# Mutating a nanobody against a plasmid stabilization protein

Target, a plasmid stabilization system protein from Actinomycetes: MTYRLKYDLAAEAVHDAMPPAASERLSLALAAACEDPIGATEPYGEDDGVVRMLVTEHAIVVLLVGQVTKTLTVLQLSYTG

Starting nanobody: DVQLVESGGGLVNPGGSLRLSCAASGRISSLNILGWFRQAPGKEREFVVAITWNRYTADAVSLEGRFTISRDNAKNTVYLQINSLRPEDTAVYYCASLKLIRTPRPGEYELETYWGQGTLVTVSS

Folding the sequences together gives this model.
């Protein structure tokens, strides 16, 4: 069962402003995480399966895994250049 | 709709290599991400590696770079090169097409996923 992807408004704006190559890499990583939230991400802090980190060449993402709602929420997105 | 047909699975010795192919057809566009997942006996299907139209890739960190994906956009075909095979790599390997589709709700996307039939890779122990 796949997860829906939701952005906080500020996070979506950061993604939308990325250069095309960085944006495409991030979209790939987010799509994979929607299909496999644990296998495609890393723990953020403690490995509780709820708050995950996703690192690409140009971005760091903090994700919230809503197992009941089947949503993956982008809480924070940092473009690293 | 998208159709995906895998090939290239088989029996290999530990330390060996194998190349899987996946031919994609149907409604494929530059927005479709193609990739590979696998399912070992008694385990859930897990992400392996994926590639975009412009050949940007991402892979599962636990696989230590032993899995390399490439694609031929003219043929709508993706390839998975598996090196240094281990018995724990024994699984059915599934080709997948992933596409994020914007919903009517702001900031929300659905994942549209299509799966191939799978191809079995067995690494002898």
């Amino acid at each position: 069962m796949t997860y829906r992807l939701k952005y906080d408004l500020a996070a979506e704006a950061v993604h939308d402003a990325m250069p095309p190559a960085a944006s495409e890499r991030l979209s790939l990583a987010l799509a994979a995480a929607c299909e496999d939230p644990i296998g495609a991400t890393e723990p953020y802090g403690e490995d509780d399966g709820v708050v995950r980190m996703l690192v690409t060449e140009h971005a760091i993402v903090v994700l919230l895994v809503g197992q009941v709602t089947k949503t993956l929420t982008v809480l924070q997105l940092s473009y690293t250049g | 709709d998208v159709q995906l047909v895998e090939s290239g699975g088989g029996l290999v010795n530990p330390g060996g290599s194998l190349r899987l192919s996946c031919a994609a057809s149907g409604r494929i566009s530059s927005l479709n991400i193609l990739g590979w997942f696998r399912q070992a006996p008694g385990k859930e299907r897990e992400f392996v590696v994926a590639i975009t139209w412009n050949r940007y890739t991402a892979d599962a960190v636990s696989l230590e770079g032993r899995f390399t994906i490439s694609r031929d956009n003219a043929k709508n075909t993706v390839y998975l090169q598996i090196n240094s095979l281990r018995p724990e790599d024994t699984a059915v390997y599934y080709c997948a097409s992933l596409k994020l589709i914007r919903t009517p709700r702001p900031g929300e996307y659905e994942l549209e996923t299509y799966w191939g039939q799978g191809t079995l890779v067995t690494v002898s122990s």

The site spans a target strand (R4 to Y7), a helical stretch (A21 to E35) and nearby residues such as E12. The nanobody's CDR3 runs along the strand, while CDR1, CDR2 and framework residues meet the helix. Numbering is sequential along each chain rather than by an antibody scheme.

All structures here are computed, and every verdict rests on a predicted interface score, not a measured affinity. Each round mutates the nanobody's parent sequence, meaning the best design so far.

## Round 1: L to V at position 100, G to H at position 107

Q: In CDR3, L100 rests on target L5 and A31, and G107 makes a backbone hydrogen bond with target Y7. What happens when one shrinks and the other grows?

A: The variant scores far below the parent sequence. It has no reliable pose, so neither mutation can be singled out.

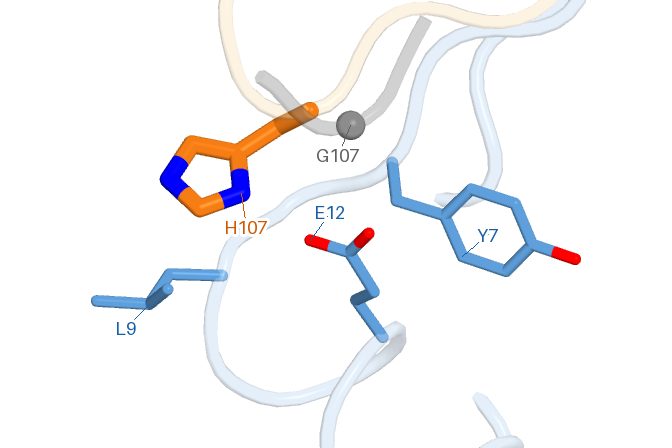
G to H at position 107 near target Y7, L9 and E12, with the old side chain gray, the new one orange and target residues blue. Here and below, any dashes link polar atoms that lie close in one sampled model; only those that persist from model to model count as bonds in the text.

## Round 2: L to F at position 98, Y to V at position 109

Q: In CDR3, L98 touches target A31. Y109 pairs its backbone with target L5, lies against L5 and Y7, and hydrogen-bonds to E12. Can the ring move from one position to the other?

A: By the model, this variant is much less likely to bind, and its placement is uncertain. Valine cannot replace tyrosine's ring or hydroxyl, but F98 may also be crowded.

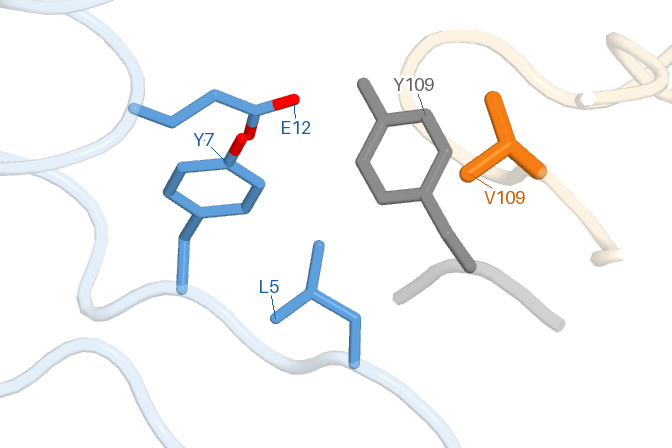
Y to V at position 109, overlaid on the parent's pose, with target L5, Y7 and E12.

## Round 3: I to F at position 33

Q: I33 in CDR1 touches only L28 of the target helix. How does an aromatic ring fare there?

A: It is predicted to strengthen binding greatly, and this variant becomes the parent sequence. F33 keeps target L28 and adds S27 and A31. Their small side chains probably leave a shallow space that a flat ring covers better than isoleucine.

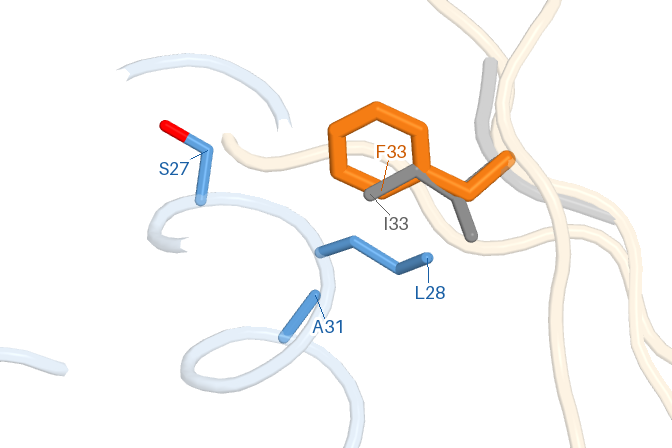
I to F at position 33, with target S27, L28 and A31.

## Round 4: F to M at position 33, N to F at position 54

Q: F33 covers target S27, L28 and A31, while N54 in CDR2 hydrogen-bonds to target E24. What do these hydrophobic replacements do?

A: The pair is predicted to destabilize the complex severely. M33 no longer reaches S27, and F54 touches E24 without a hydrogen bond. Either loss could contribute.

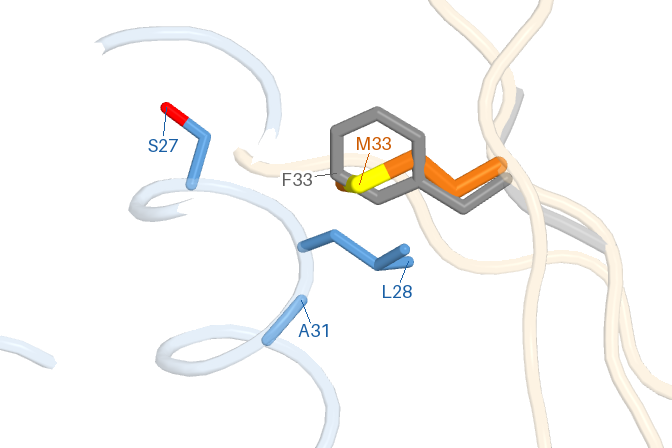
F to M at position 33, with target S27, L28 and A31.

## Round 5: L to E at position 31, T to S at position 52

Q: L31 in CDR1 has no consistent target contact. T52 in CDR2 hydrogen-bonds to target E24 and touches L28. What follows from adding a charge and removing a methyl group?

A: The variant scores above the parent sequence, and both mutations carry forward. E31 stays off the target, and S52 keeps the E24 bond but leaves L28. The backbone of binder N54 now bonds to E24, while binder A58 and L100 gain target A29 and S27, respectively. Serine may let the loop settle closer, though the two mutations cannot be separated.

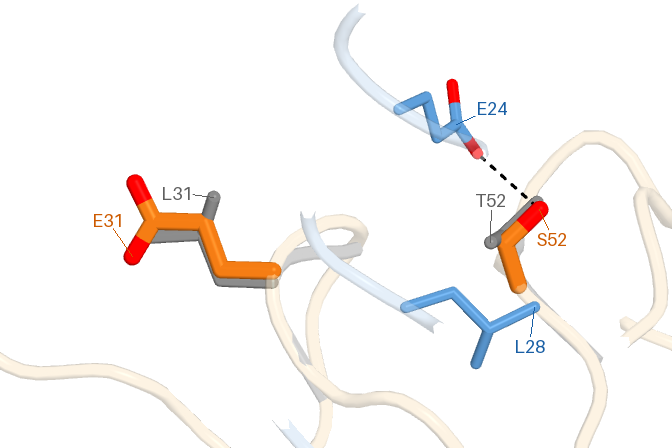
T to S at position 52 and L to E at position 31, with target E24 and L28.

## Round 6: E to V at position 108, Y to W at position 109

Q: E108 in CDR3 forms a salt bridge with target R4 and touches K6. Y109 engages target L5, Y7 and E12. Do the charge and the exact ring matter?

A: The pair is predicted to be harmless but no better, so the parent stays. V108 touches only R4, while W109 preserves tyrosine's contacts, including the E12 bond. The salt bridge appears dispensable, at least alongside tryptophan.

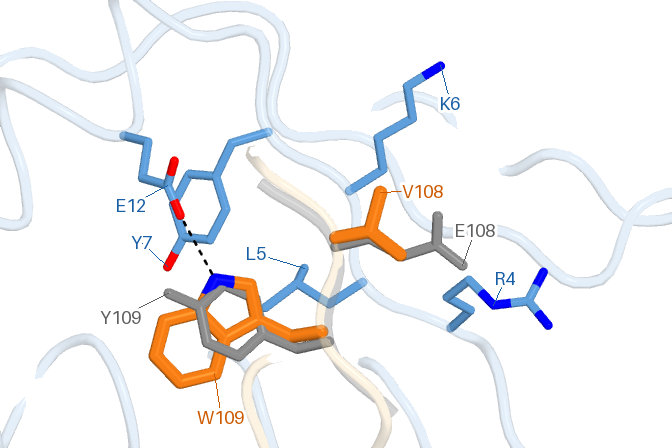
Y to W at position 109 and E to V at position 108, with target R4 to Y7 and E12.

## Round 7: Y to P at position 109

Q: Y109 hydrogen-bonds to target L5 through its backbone and to E12 through its side chain. Can proline stand in?

A: Predicted binding weakens sharply. P109 still touches L5 and Y7, but with no backbone NH or hydroxyl it loses both bonds, which probably loosens CDR3 from the strand. A new salt bridge from binder R102 to target D16 does not compensate.

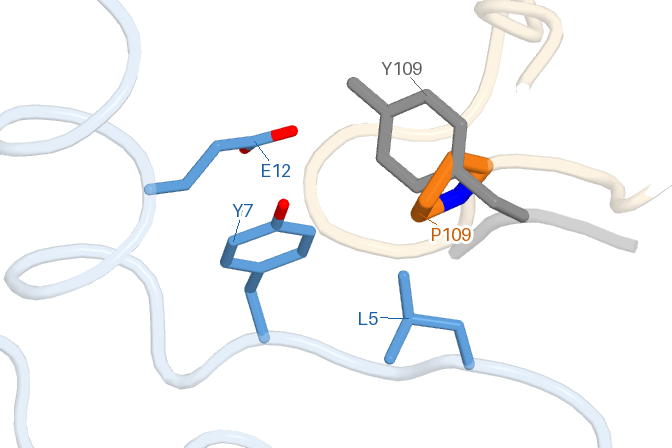
Y to P at position 109, with target L5, Y7 and E12.

## Round 8: F to Y at position 33, Y to N at position 56

Q: F33 sits on target S27, L28 and A31, and Y56 in CDR2 lies against target A21, E24 and R25. How do more polar residues fare?

A: The variant scores level with the parent sequence and is not kept. Y33 covers the same patch, suggesting that the ring is what counts. N56 gives up A21 but hydrogen-bonds to E24, and the binder's T57 backbone bonds to R25, possibly offsetting lost packing.

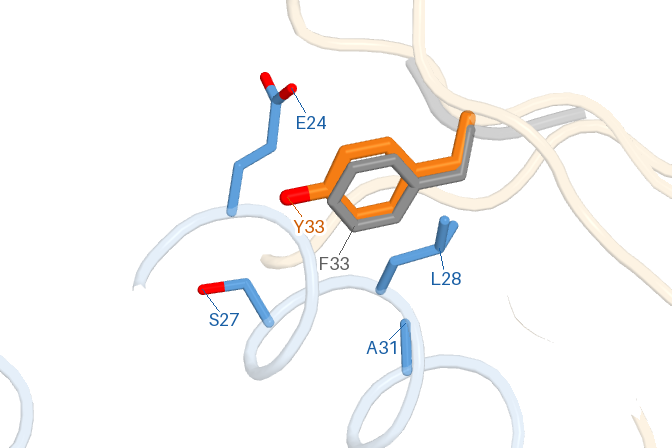
F to Y at position 33, with target E24, S27, L28 and A31.

## Round 9: Y to R at position 56, L to F at position 111

Q: Y56 lies beside target E24 and R25, and L111 in CDR3 nestles among target T2, A31, C34 and E35. What do a positive charge and a bulkier side chain bring?

A: The model finds binding far less likely and settles on no dependable pose. R56 might be repelled by R25, or F111 might overfill its niche, but neither idea is tested alone.

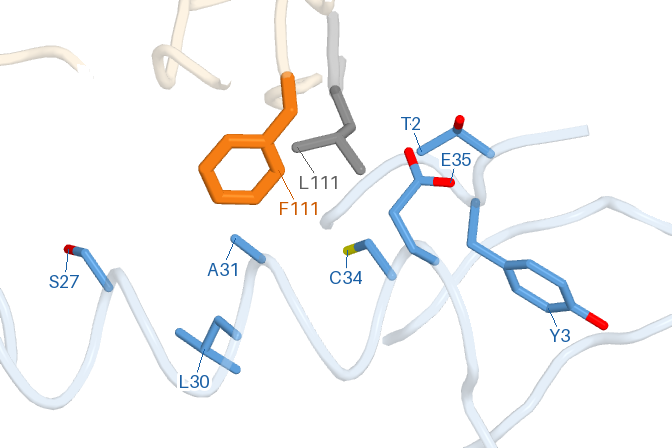
L to F at position 111, with target residues including T2, A31, C34 and E35.

## Round 10: T to F at position 57

Q: T57 in CDR2 only grazes target L28. Does a large ring change that?

A: The predicted effect is neutral, and the parent stays. F57 also just brushes L28, so its added bulk probably points away from the interface.

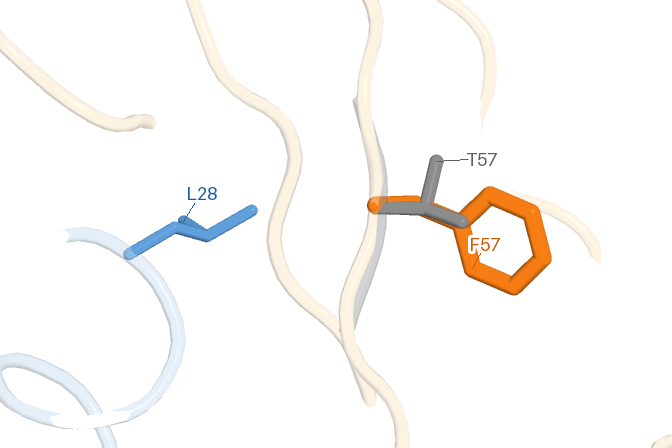
T to F at position 57, with target L28.

## Round 11: Y to F at position 56

Q: Y56 leans on target A21, E24 and R25. Does its hydroxyl matter?

A: Removing it is predicted to be harmless, though not helpful enough to keep. F56 touches the same residues, consistent with a hydroxyl that had no target hydrogen bond to lose.

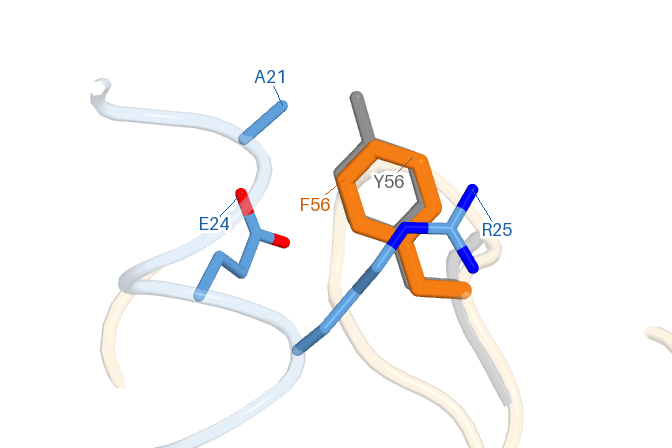
Y to F at position 56, with target A21, E24 and R25.

## Round 12: N to F at position 54, G to R at position 107

Q: N54 bonds to target E24 through both backbone and side chain, while G107 pairs its backbone with target Y7. What happens when both grow?

A: Predicted binding is about unchanged, and neither mutation is kept. F54 loses its hydrogen bonds. R107 keeps the pairing, adds a bond to Y7's backbone, and lies against target Y7, L9 and E12. These effects may cancel, but tolerance of F54 here points toward M33 as the problem in round 4.

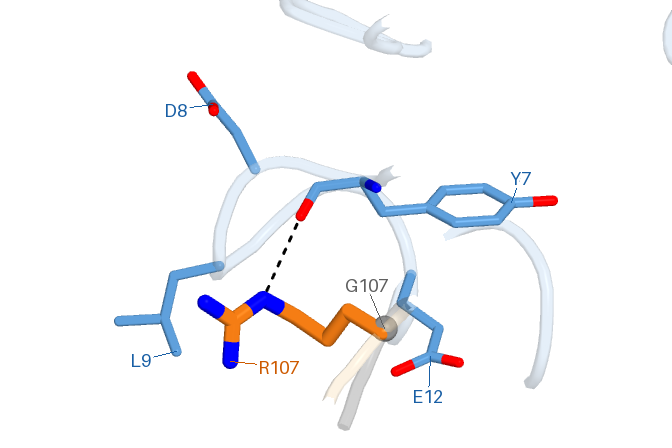
G to R at position 107, with target Y7, D8, L9 and E12.

## Round 13: Y to H at position 109, L to Y at position 111

Q: Y109 engages target L5, Y7 and E12, and L111 meets target T2, A31, C34 and E35. How do a smaller ring and a new ring fare together?

A: The pair is predicted to be harmful. H109 retains tyrosine's contacts. Y111 leaves T2 and E35 for target L5 and the backbone of S27, while binder L100 loses both L5 and S27. The ring at 111 probably displaces its neighbor, although histidine may share the cost.

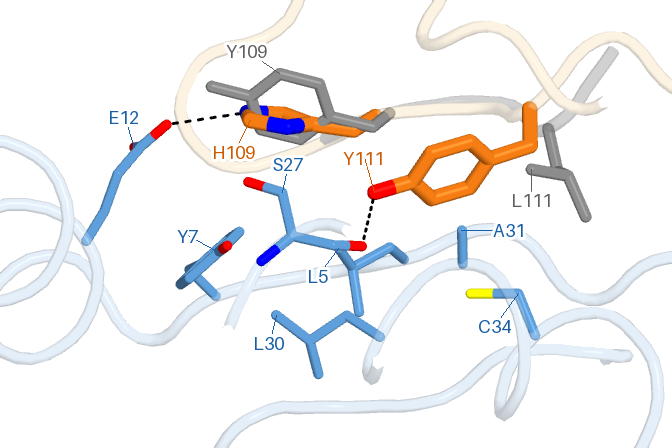
L to Y at position 111 and Y to H at position 109, with target residues including L5, Y7, E12, S27 and C34.

## Round 14: G to M at position 107

Q: G107 holds target Y7 through its backbone alone. What does a flexible, nonpolar side chain add?

A: The score barely moves, so glycine stays. M107 keeps the pairing and touches target Y7, L9 and E12. As with arginine, there seems to be room, but filling it brings no predicted gain.

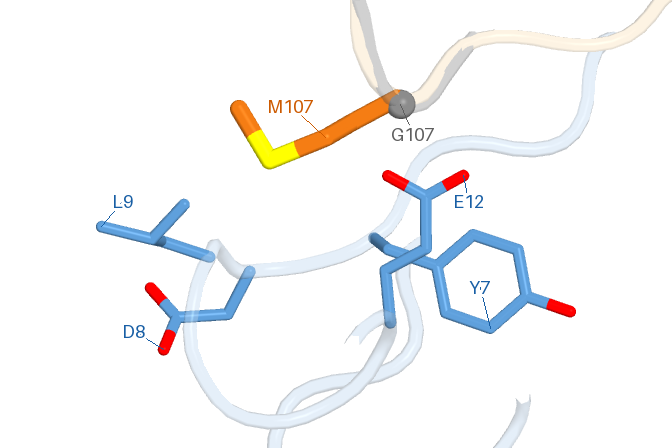
G to M at position 107, with target Y7, D8, L9 and E12.

## Round 15: L to I at position 100

Q: L100 spans target L5 on the strand and S27 and A31 on the helix. Does its branching matter?

A: By the model, the variant is about as likely to bind, and it is set aside. I100 keeps the helix contacts but loses L5, and binder R102 loses its salt bridge with target E12. Neither contact appears essential.

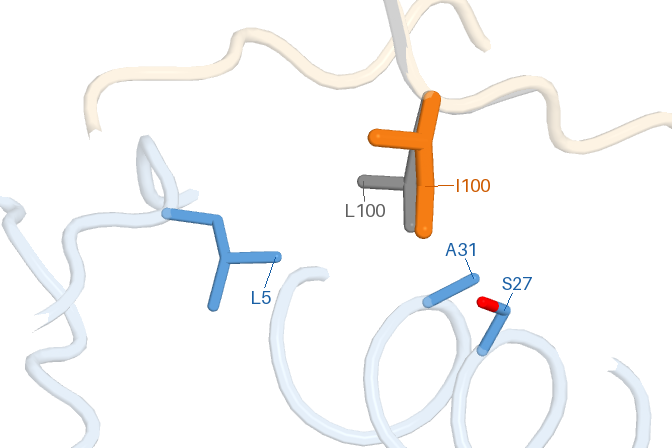
L to I at position 100, with target L5, S27 and A31.

## Round 16: Y to H at position 56

Q: Y56 covers target A21, E24 and R25. What does a smaller, polar ring do?

A: It is predicted neither to stabilize nor to destabilize the complex, and tyrosine stays. H56 keeps A21 and R25 but leaves E24, as does the backbone bond from binder N54. This part of the interface seems forgiving.

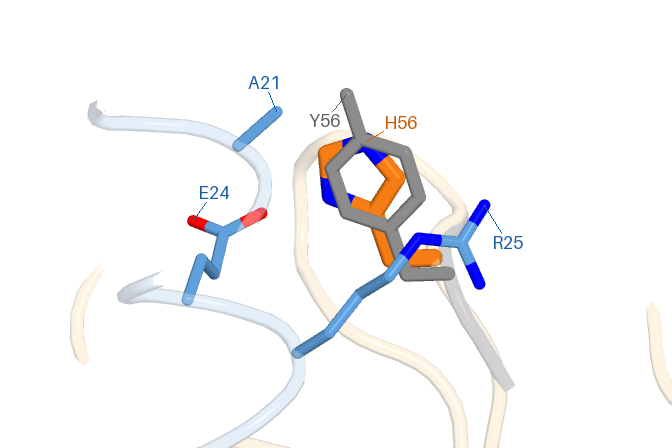
Y to H at position 56, with target A21, E24 and R25.

## Round 17: E to D at position 108

Q: E108 forms a salt bridge with target R4 and touches K6. Can a shorter acid reach?

A: The variant scores alongside the parent sequence, which stays. D108 retains the bridge and the K6 contact, probably because the long, flexible arginine can adjust.

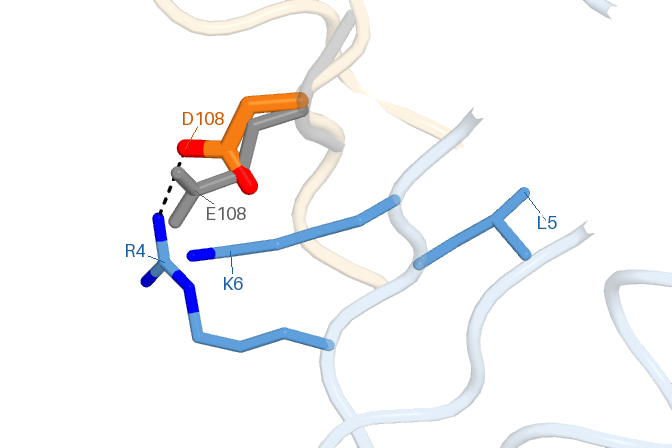
E to D at position 108, with target R4, L5 and K6.

## Round 18: N to S at position 54, L to W at position 100

Q: N54 bonds to target E24, and L100 touches target L5, S27 and A31. What comes of shrinking the first and enlarging the second?

A: Together they are predicted to be harmless, without earning a place. S54 keeps both E24 bonds. W100 adds target L30 and C34 and bonds to the backbone of S27, but framework F47 loses its bond to target D36 and its contact with A40. Gains and losses may balance.

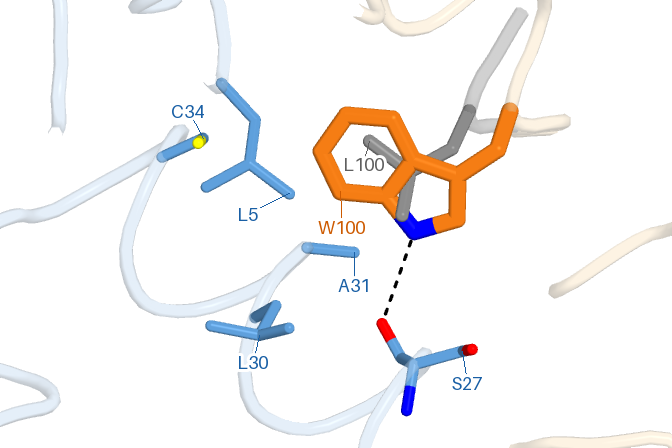
L to W at position 100, with target L5, S27, L30, A31 and C34.

## Round 19: F to L at position 33, L to I at position 98

Q: F33 covers target S27, L28 and A31, and L98 also touches A31. Can different hydrophobic shapes do the same work?

A: The pair is predicted to weaken binding greatly. L33 reaches only L28, like the original isoleucine, and I98 merely skims target A31 and E35. Round 3 makes the missing ring a likely cause, though I98 may contribute.

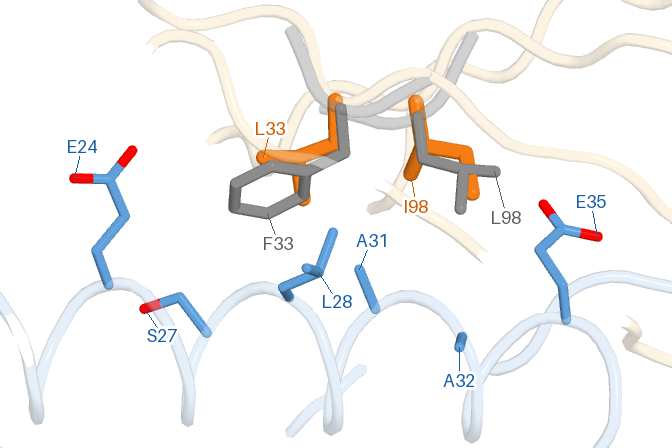
F to L at position 33 and L to I at position 98, with target residues including S27, L28, A31 and E35.

## The resulting design

The overall best is the round 5 design, carrying I to F at position 33, L to E at position 31 and T to S at position 52. It scores far above the start, with a confidently predicted interface.

Final nanobody: DVQLVESGGGLVNPGGSLRLSCAASGRISSENFLGWFRQAPGKEREFVVAISWNRYTADAVSLEGRFTISRDNAKNTVYLQINSLRPEDTAVYYCASLKLIRTPRPGEYELETYWGQGTLVTVSS

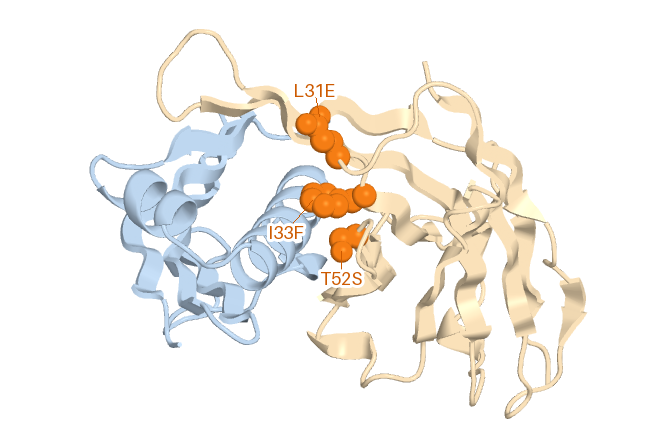
The final complex, with the target pale blue, the binder pale orange and side chains that differ from the start as orange spheres.

## What this target wants

The predictions favor an aromatic ring at binder position 33, covering target S27, L28 and A31. Phenylalanine gives the only large gain, and tyrosine appears to serve too. Along the strand, they favor a residue at 109 that pairs its backbone with target L5 and offers a hydrogen-bonding ring to E12, such as tyrosine or tryptophan.

Near target E24, the favored design has a small polar serine at binder position 52, though it arrives together with E31. Leucines at 98 and 111 flank target A31, and every variant replacing either scores lower, always with a second mutation present. Framework F37, F47 and W115 pack around target E35 and D36 but are untested.

Binder positions 54, 56, 57, 100, 107 and 108 accept several substitutions without predicted gain, even when contacts are added. The predictions argue against proline at 109 and nonaromatic residues at 33 and, less firmly, against bulky rings at 111.